Engineer: The target is a VRR-NUC domain-containing protein from Actinomyces, possibly just one domain of it. Its sequence is: MNEAAFQSQVVDLAKWCGWKVFHWPDSRRVTQPGWPDLVFVRAPEFFCAELKTNTGRLSKDQVQVLSELQDSGIEVHVWRPKDLHAITARLRH

The binder is a nanobody, numbered sequentially rather than by an antibody scheme, and it starts as: EVQLVESGGGLVQAGGSLRLSCVASGITFSDHLLAWYRQPPGNERDWVATIRRERTNYADSVKGRFTVSRDNAKNTLYLQMNSLEPEDTATYYCWDLHYEIWGQGTLVTVSS

Modelled complex:
Amino acid sequence: MNEAAFQSQVVDLAKWCGWKVFHWPDSRRVTQPGWPDLVFVRAPEFFCAELKTNTGRLSKDQVQVLSELQDSGIEVHVWRPKDLHAITARLRH
Amino acid sequence: EVQLVESGGGLVQAGGSLRLSCVASGITFSDHLLAWYRQPPGNERDWVATIRRERTNYADSVKGRFTVSRDNAKNTLYLQMNSLEPEDTATYYCWDLHYEIWGQGTLVTVSS
Repeated sequence: MNEAAFQSQVVDLAKWCGWKVFHWPDSRRVTQPGWPDLVFVRAPEFFCAELKTNTGRLSKDQVQVLSELQDSGIEVHVWRPKDLHAITARLRH
Repeated sequence: EVQLVESGGGLVQAGGSLRLSCVASGITFSDHLLAWYRQPPGNERDWVATIRRERTNYADSVKGRFTVSRDNAKNTLYLQMNSLEPEDTATYYCWDLHYEIWGQGTLVTVSS
């Protein structure tokens, strides 16, 4: 499964579970590289996830940004198609 | 080669406590973002807790009962599990974001 198809699946699942989902479609318009692909909001809950293919690797910038989000108290995940059951569990929580 | 090895799992009565450890070999944890996950028998893997430096986040199901910590001098990540319930029965895995690696898991069984 390619990343775009995986993202669509995750977004649809999240909306079904009552989340607002924010997606960053154009990285050239950001001030810093590495921001996570998806942000999920369902008050009072808020978290971020980076999406990858099963074999895709995080870039150095992605690792840095996820680490700094965690330092700021933000829940962060790295999600792959093989994690679909864990993703479902988190989103249904 | 980089490996994470979990230990400390076992059988415990409901209301009991266990302390899990995850030791890294081939690398140092340093300031890495580390996490605990768990997979109940026959179910999906669930996120438990995340730590970097002194910042922690917990899944709601474990808040107030579990404490994640680290000891960089021992290159070890810990999960202190208190007030255990049968629903906490799972294989517990540690994860390192920076190397994108998992440990082999350690089984925790909580009997009623």

Where does it sit?

Analyst: Along the target's helix bearing V63, L66, S67, Q70 and D71, the strand from E75 to V78, and nearby residues including R57, L58 and R80. Every complex here is modelled, so structures and binding outcomes alike are predictions, not measurements.

Engineer: The binder's R52, in CDR2, hydrogen-bonds to the target's S67 backbone and forms a salt bridge with D71. Its W95, in CDR3, rests against V78. Would R52E+W95R be an upgrade?

Analyst: No, a predicted downgrade, with no reliable placement on the target. An acid facing D71 and a charge beside hydrophobic V78 could each be responsible.

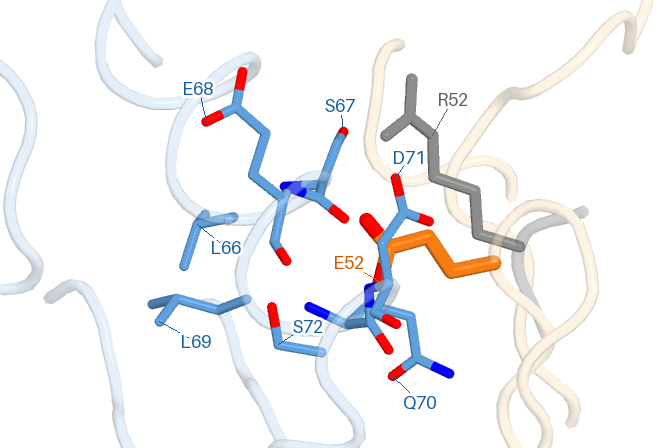
R52E laid onto the parent's pose near S67 and D71, with the old side chain gray, the new one orange and target residues blue. Throughout, dashed lines are the polar contacts of just the one model drawn; the text counts only contacts that most of the models share.

Engineer: The binder's L33, in CDR1, leans on the target's Q70. Is L33F+R52E, which again replaces D71's partner R52, worth pursuing?

Analyst: No, it is predicted to bind far worse, and its position is uncertain. Repulsion from D71 is again plausible, as is crowding by phenylalanine, but neither mutation is isolated.

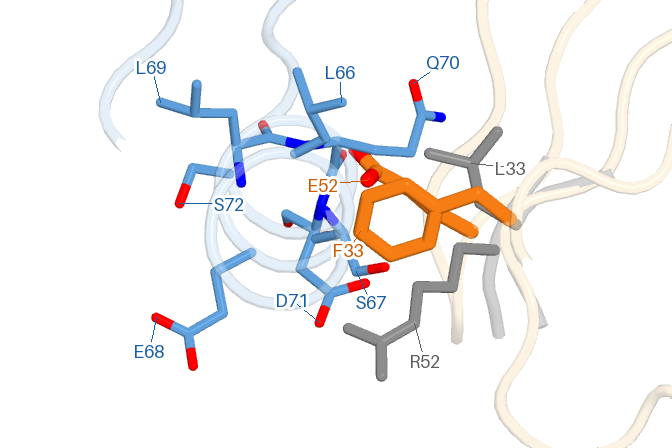
L33F+R52E laid onto the parent's pose, near the target's S67, Q70 and D71.

Engineer: The binder's R55, in CDR2, lies against D71 and hydrogen-bonds to its backbone, while its own backbone bonds to Q70. Would R55H hurt?

Analyst: No, likely no real effect, so the parent stays. Histidine keeps those contacts and also touches G73, suggesting that arginine's charge is dispensable here.

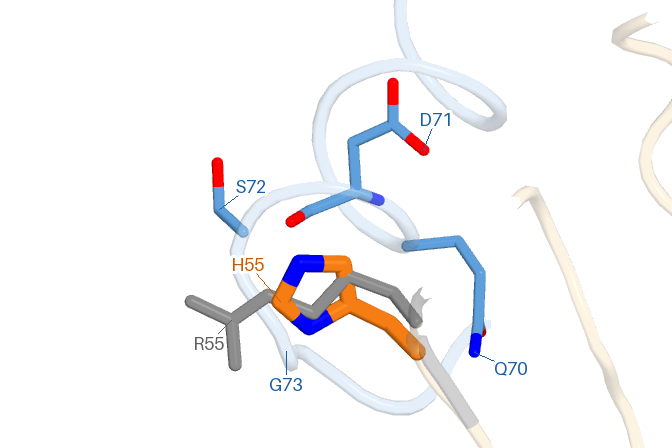
R55H beside the target's Q70, D71 and G73.

Engineer: The binder's R53, also in CDR2, forms a salt bridge with D71. Does R53P make it less sticky?

Analyst: Yes, far less sticky by prediction, with no dependable binding arrangement. Proline gives up the D71 contact, and its ring may also distort the loop.

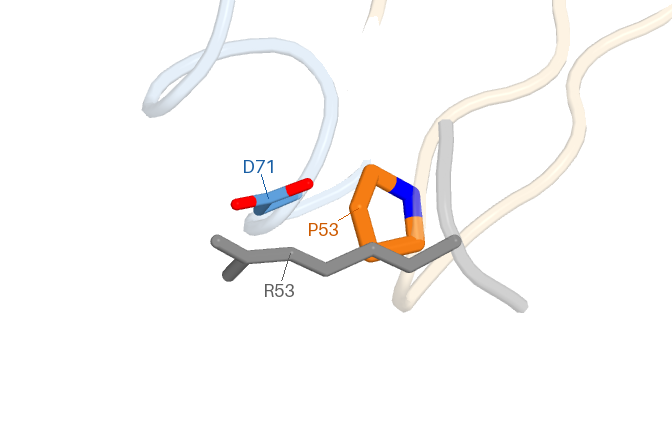
R53P laid onto the parent's pose, with the target's D71.

Engineer: How does R53A, at that same salt bridge, affect the favourability of binding?

Analyst: Predicted favourability goes down, though less than with proline, and the placement is again unclear. Alanine constrains the backbone less but is probably too short to reach D71.

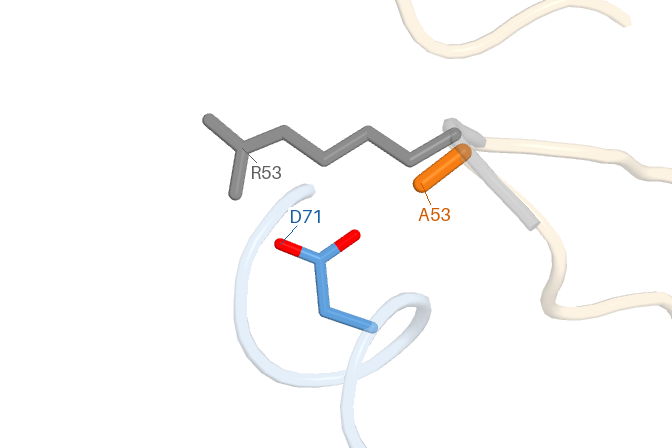
R53A near the target's D71.

Engineer: The binder's L97, in CDR3, nestles against the target's L58 and L66. What's the likely effect of L97A?

Analyst: Likely a large loss in binding, and the model cannot settle on a complex. A lone methyl group presumably leaves this hydrophobic patch poorly covered.

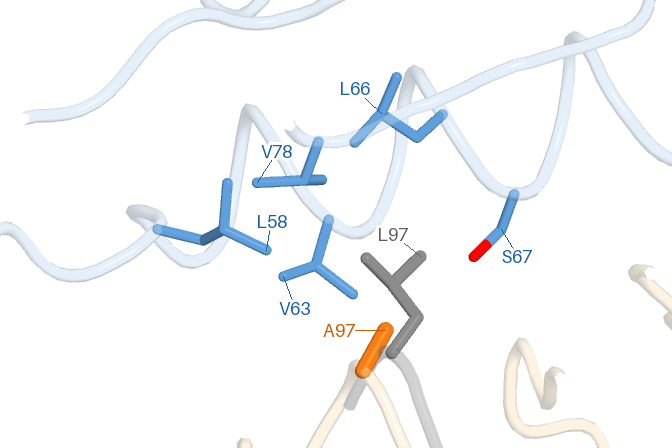
L97A facing the target's L58, V63, L66 and V78.

Engineer: Suppose the binder's L33, against Q70, is changed alone. Would L33V be an upgrade?

Analyst: No, more of a wash in the predictions. Valine touches both S67 and Q70, while the binder's R52 loses its salt bridge with D71. A smaller aliphatic residue apparently fits, but the parent keeps leucine.

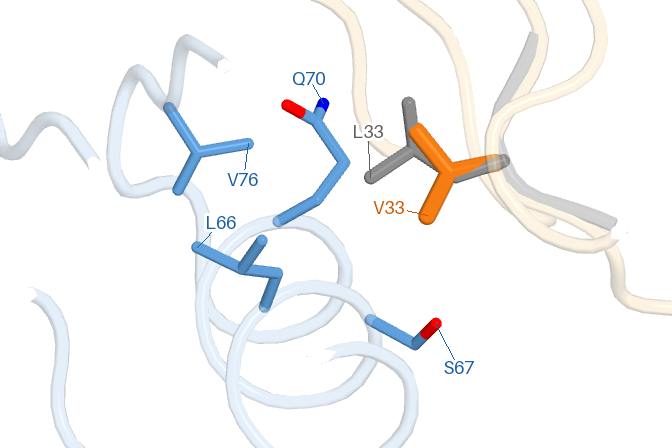
L33V beside the target's S67 and Q70.

Engineer: The binder's Y99, in CDR3, only grazes the target's R57. Is Y99I worth pursuing?

Analyst: Not for binding, which is predicted to be unchanged. Isoleucine makes no lasting contact, so the tyrosine ring probably contributes little.

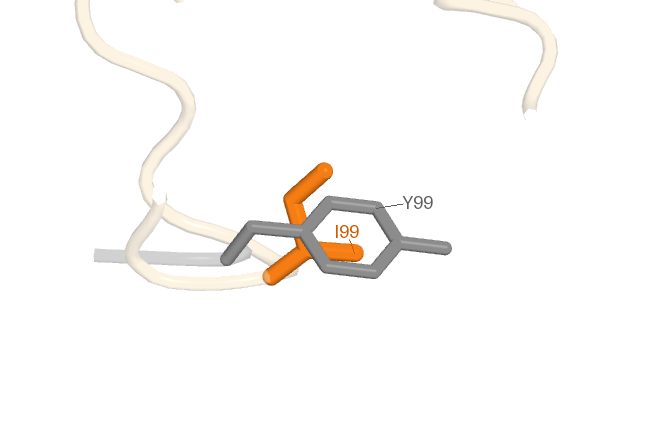
Y99I, with no target residue close enough to be drawn.

Engineer: Back at the binder's L97, against L58 and L66, would L97Y hurt?

Analyst: Yes, it's predicted to hurt, and no trustworthy arrangement emerges. A rigid ring with a polar tip may fit poorly among these aliphatic side chains.

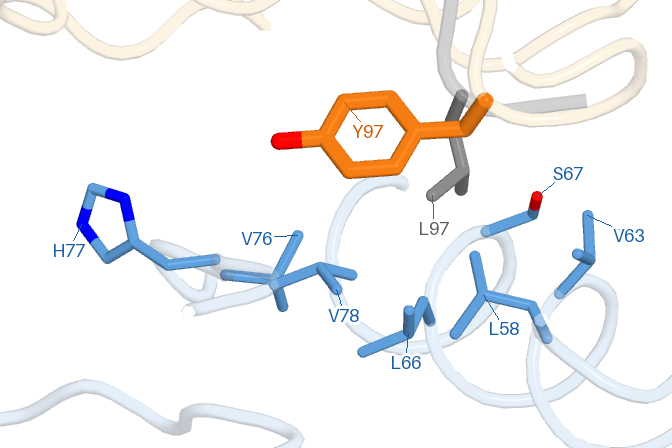
L97Y facing the target's L58, V63, L66 and V78.

Engineer: With L97M at that same L58 and L66 contact, does the binder become less sticky?

Analyst: No, it is predicted to become stickier, and this mutant is the new parent. Methionine keeps L58 and L66 and also reaches V63 and V78. Its long, flexible, nonpolar chain probably fills space that alanine leaves empty and tyrosine cannot adapt to.

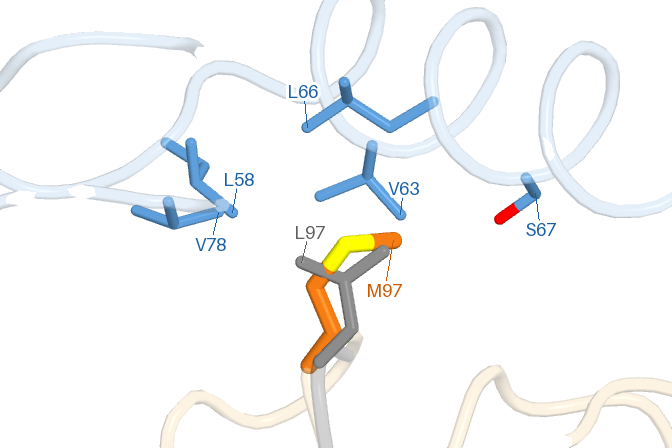
L97M among the target's L58, V63, L66 and V78.

Engineer: On that parent, the binder's R53 still pairs with D71. How does R53Y affect favourability?

Analyst: Computed favourability is essentially unaffected, so arginine stays. Tyrosine lies against D71 without a salt bridge. Given the alanine and proline results, reaching D71 may matter more than charge at this position.

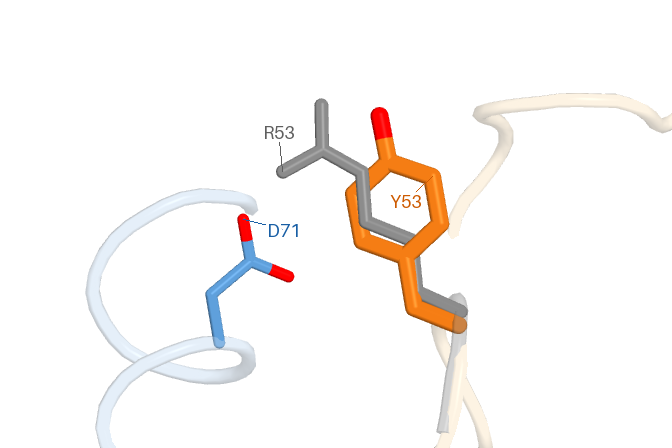
R53Y against the target's D71.

Engineer: The binder's N57, in CDR2, hydrogen-bonds to Q70 and touches E75, and its L33 also meets Q70. What's the likely effect of L33I+N57D?

Analyst: Likely a large loss, with no convincing placement. Aspartate gives up a hydrogen-bond donor and puts negative charge beside E75. That is a plausible cause, but isoleucine's different shape could contribute too.

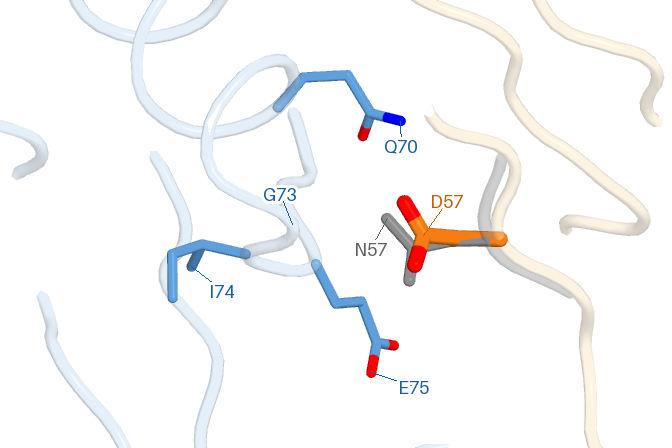
N57D laid onto the parent's pose, near the target's Q70 and E75.

Engineer: Take the binder's L33, against Q70, and R52, against S67 and D71. Would L33E+R52K be an upgrade?

Analyst: No, a large predicted downgrade, leaving the binding arrangement unresolved. Glutamate may bury a charge, and lysine lacks arginine's broad hydrogen-bonding tip. The pair does not reveal which matters.

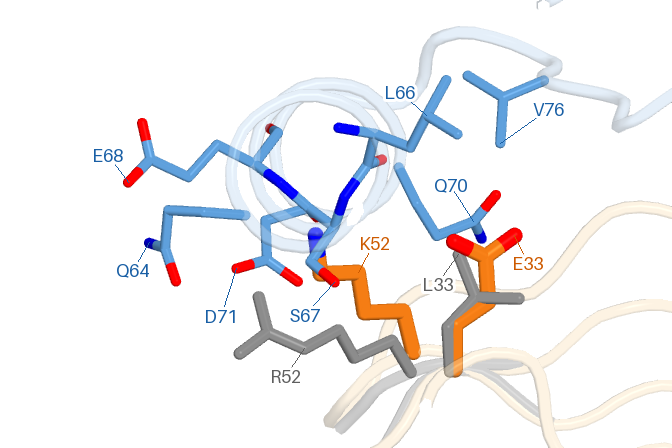
L33E+R52K laid onto the parent's pose, near the target's S67, Q70 and D71.

Engineer: The binder's I51, in CDR2, makes only glancing contact with Q70. Is I51S worth pursuing?

Analyst: Yes, it is predicted to bind better and becomes the parent. Serine itself still just brushes Q70, but the binder's neighbouring T50 gains a backbone hydrogen bond to it. The benefit may be indirect, with a smaller residue letting the backbone settle.

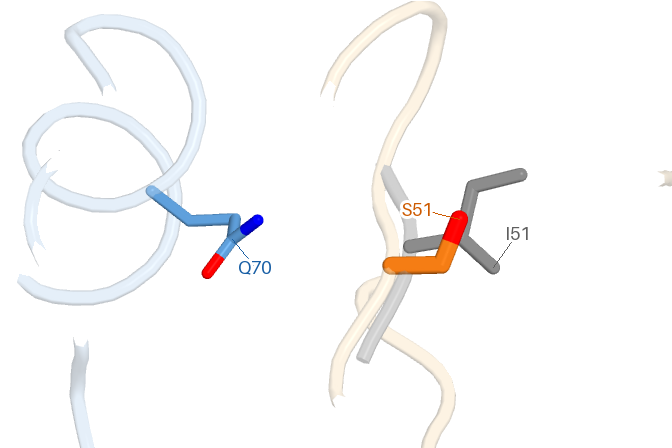
I51S near the target's Q70.

Engineer: Would R53N, replacing the binder's salt bridge from that position to D71, hurt this parent?

Analyst: No, likely no real effect, and it is not carried forward here. Asparagine hydrogen-bonds to D71, and the binder's R52 gains contact with Q70. A neutral partner for D71 again seems sufficient.

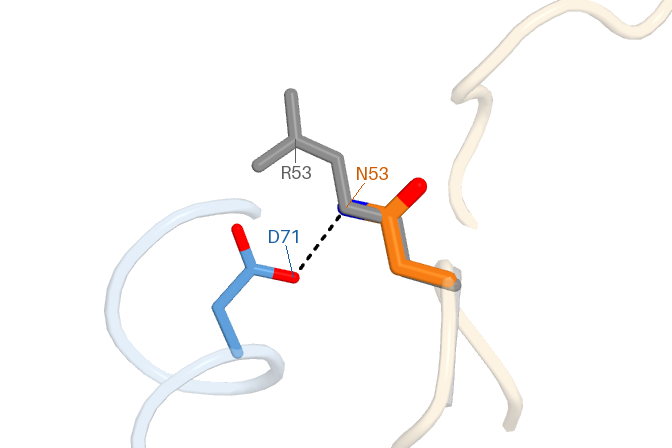
R53N beside the target's D71.

Engineer: The binder's R55 now lies along D71, S72 and G73, with its hydrogen bonds to Q70 and the D71 backbone. Does R55T make it less sticky?

Analyst: No, stickier in the model, so this becomes the parent. Threonine keeps the backbone bond to Q70, adds bonds to Q70's backbone and side chain, and still touches D71. The binder's R52 gains contact with Q70, while its E100 fits less snugly against the target's R57. A short hydroxyl-bearing side chain probably suits Q70 better than arginine or histidine does.

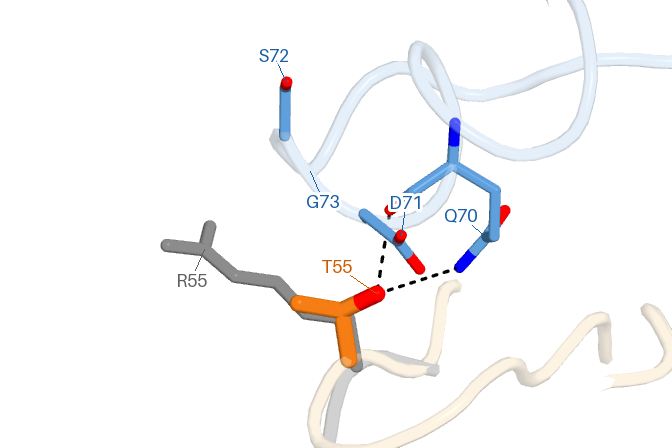
R55T beside the target's Q70 and D71.

Engineer: In this parent, the binder's R53 pairs with D71, and Y99 has no persistent target contact. How does R53N+Y99E affect favourability?

Analyst: Predicted favourability goes up, and both mutations join the parent. N53 hydrogen-bonds to D71, and E99 lightly brushes the target's R57. R53N alone was neutral earlier, which hints at attraction between glutamate and R57. But that contact is faint and the parent has since changed, so the credit remains uncertain.

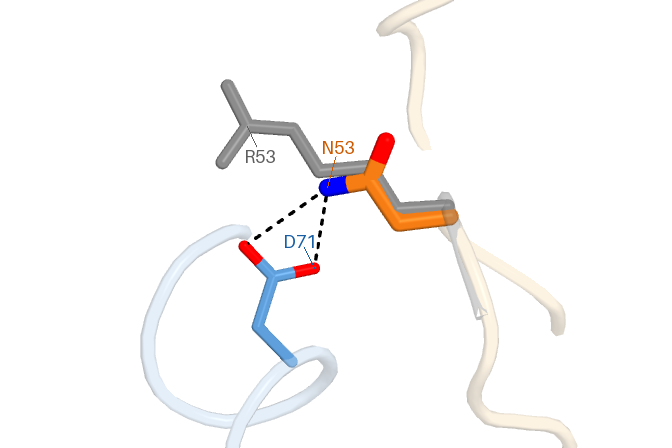
R53N, from the R53N+Y99E mutant, beside the target's D71.

Engineer: The binder's L33 still rests on Q70. What's the likely effect of L33Y?

Analyst: Likely a large loss in binding, with no well-defined complex. Since valine is tolerated, the space beside the target's helix is probably too tight for tyrosine.

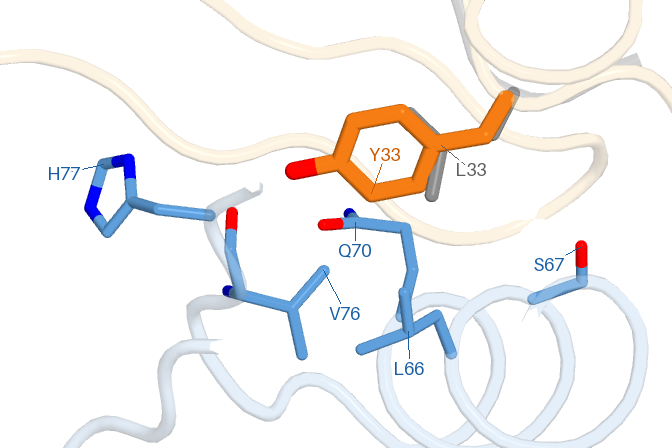
L33Y laid onto the parent's pose, near the target's L66, Q70 and V76.

Engineer: The binder's S51 just skims Q70. Would S51N be an upgrade?

Analyst: No, a predicted wash, so serine stays. Asparagine touches Q70 just as lightly, consistent with this position acting indirectly and accepting either small polar residue.

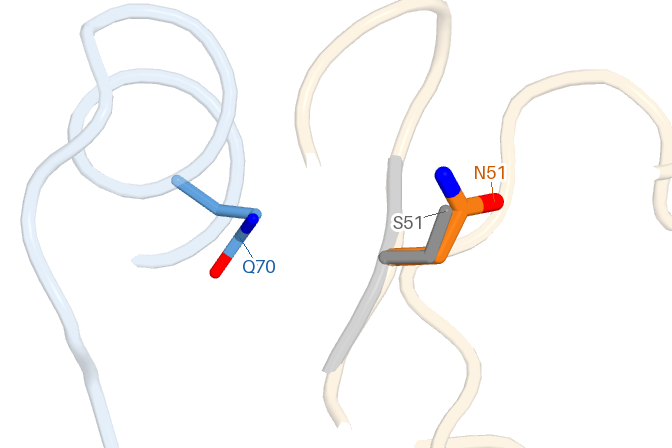
S51N near the target's Q70.

Engineer: Which design comes out best overall?

Analyst: The one carrying I51S+R53N+R55T+L97M+Y99E. It is predicted to bind far better than the start, with a confidently modelled interface. Its sequence is: EVQLVESGGGLVQAGGSLRLSCVASGITFSDHLLAWYRQPPGNERDWVATSRNETTNYADSVKGRFTVSRDNAKNTLYLQMNSLEPEDTATYYCWDMHEEIWGQGTLVTVSS

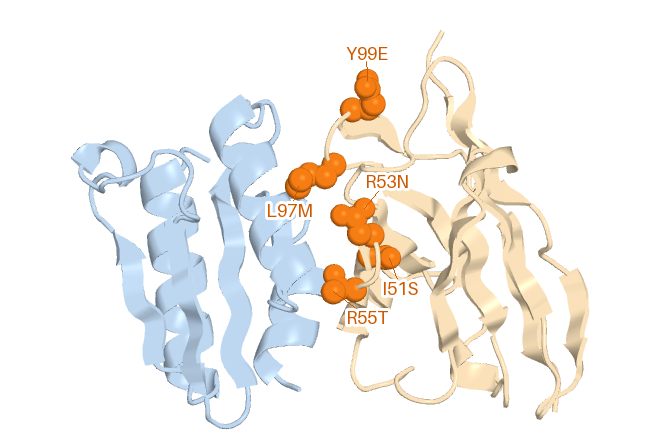
The final complex, with the target pale blue, the binder pale orange and the side chains that differ from the start as orange spheres.

Engineer: So what does this target want from a binder?

Analyst: The predictions favour flexible, nonpolar coverage of its L58, V63, L66 and V78 patch, best supplied here by methionine at binder position 97. Around its Q70 and D71, they favour hydrogen bonding: threonine at binder position 55, a side chain at 53 that reaches D71, charged or not, and a small polar residue at 51. Position 33 suits leucine or valine.

The binder's R52, N57 and W95 look worth keeping, though they change only in double mutants. In the final model, its W47 also covers the target's E75 and H77, H98 bonds to S67, and E100 pairs with R57 and R80, all untested by mutation. Glutamate at binder position 99 may help.

The predictions argue against alanine or tyrosine at binder position 97, proline or alanine at 53, and tyrosine at 33. More tentatively, they disfavour acids facing the target's D71 or E75.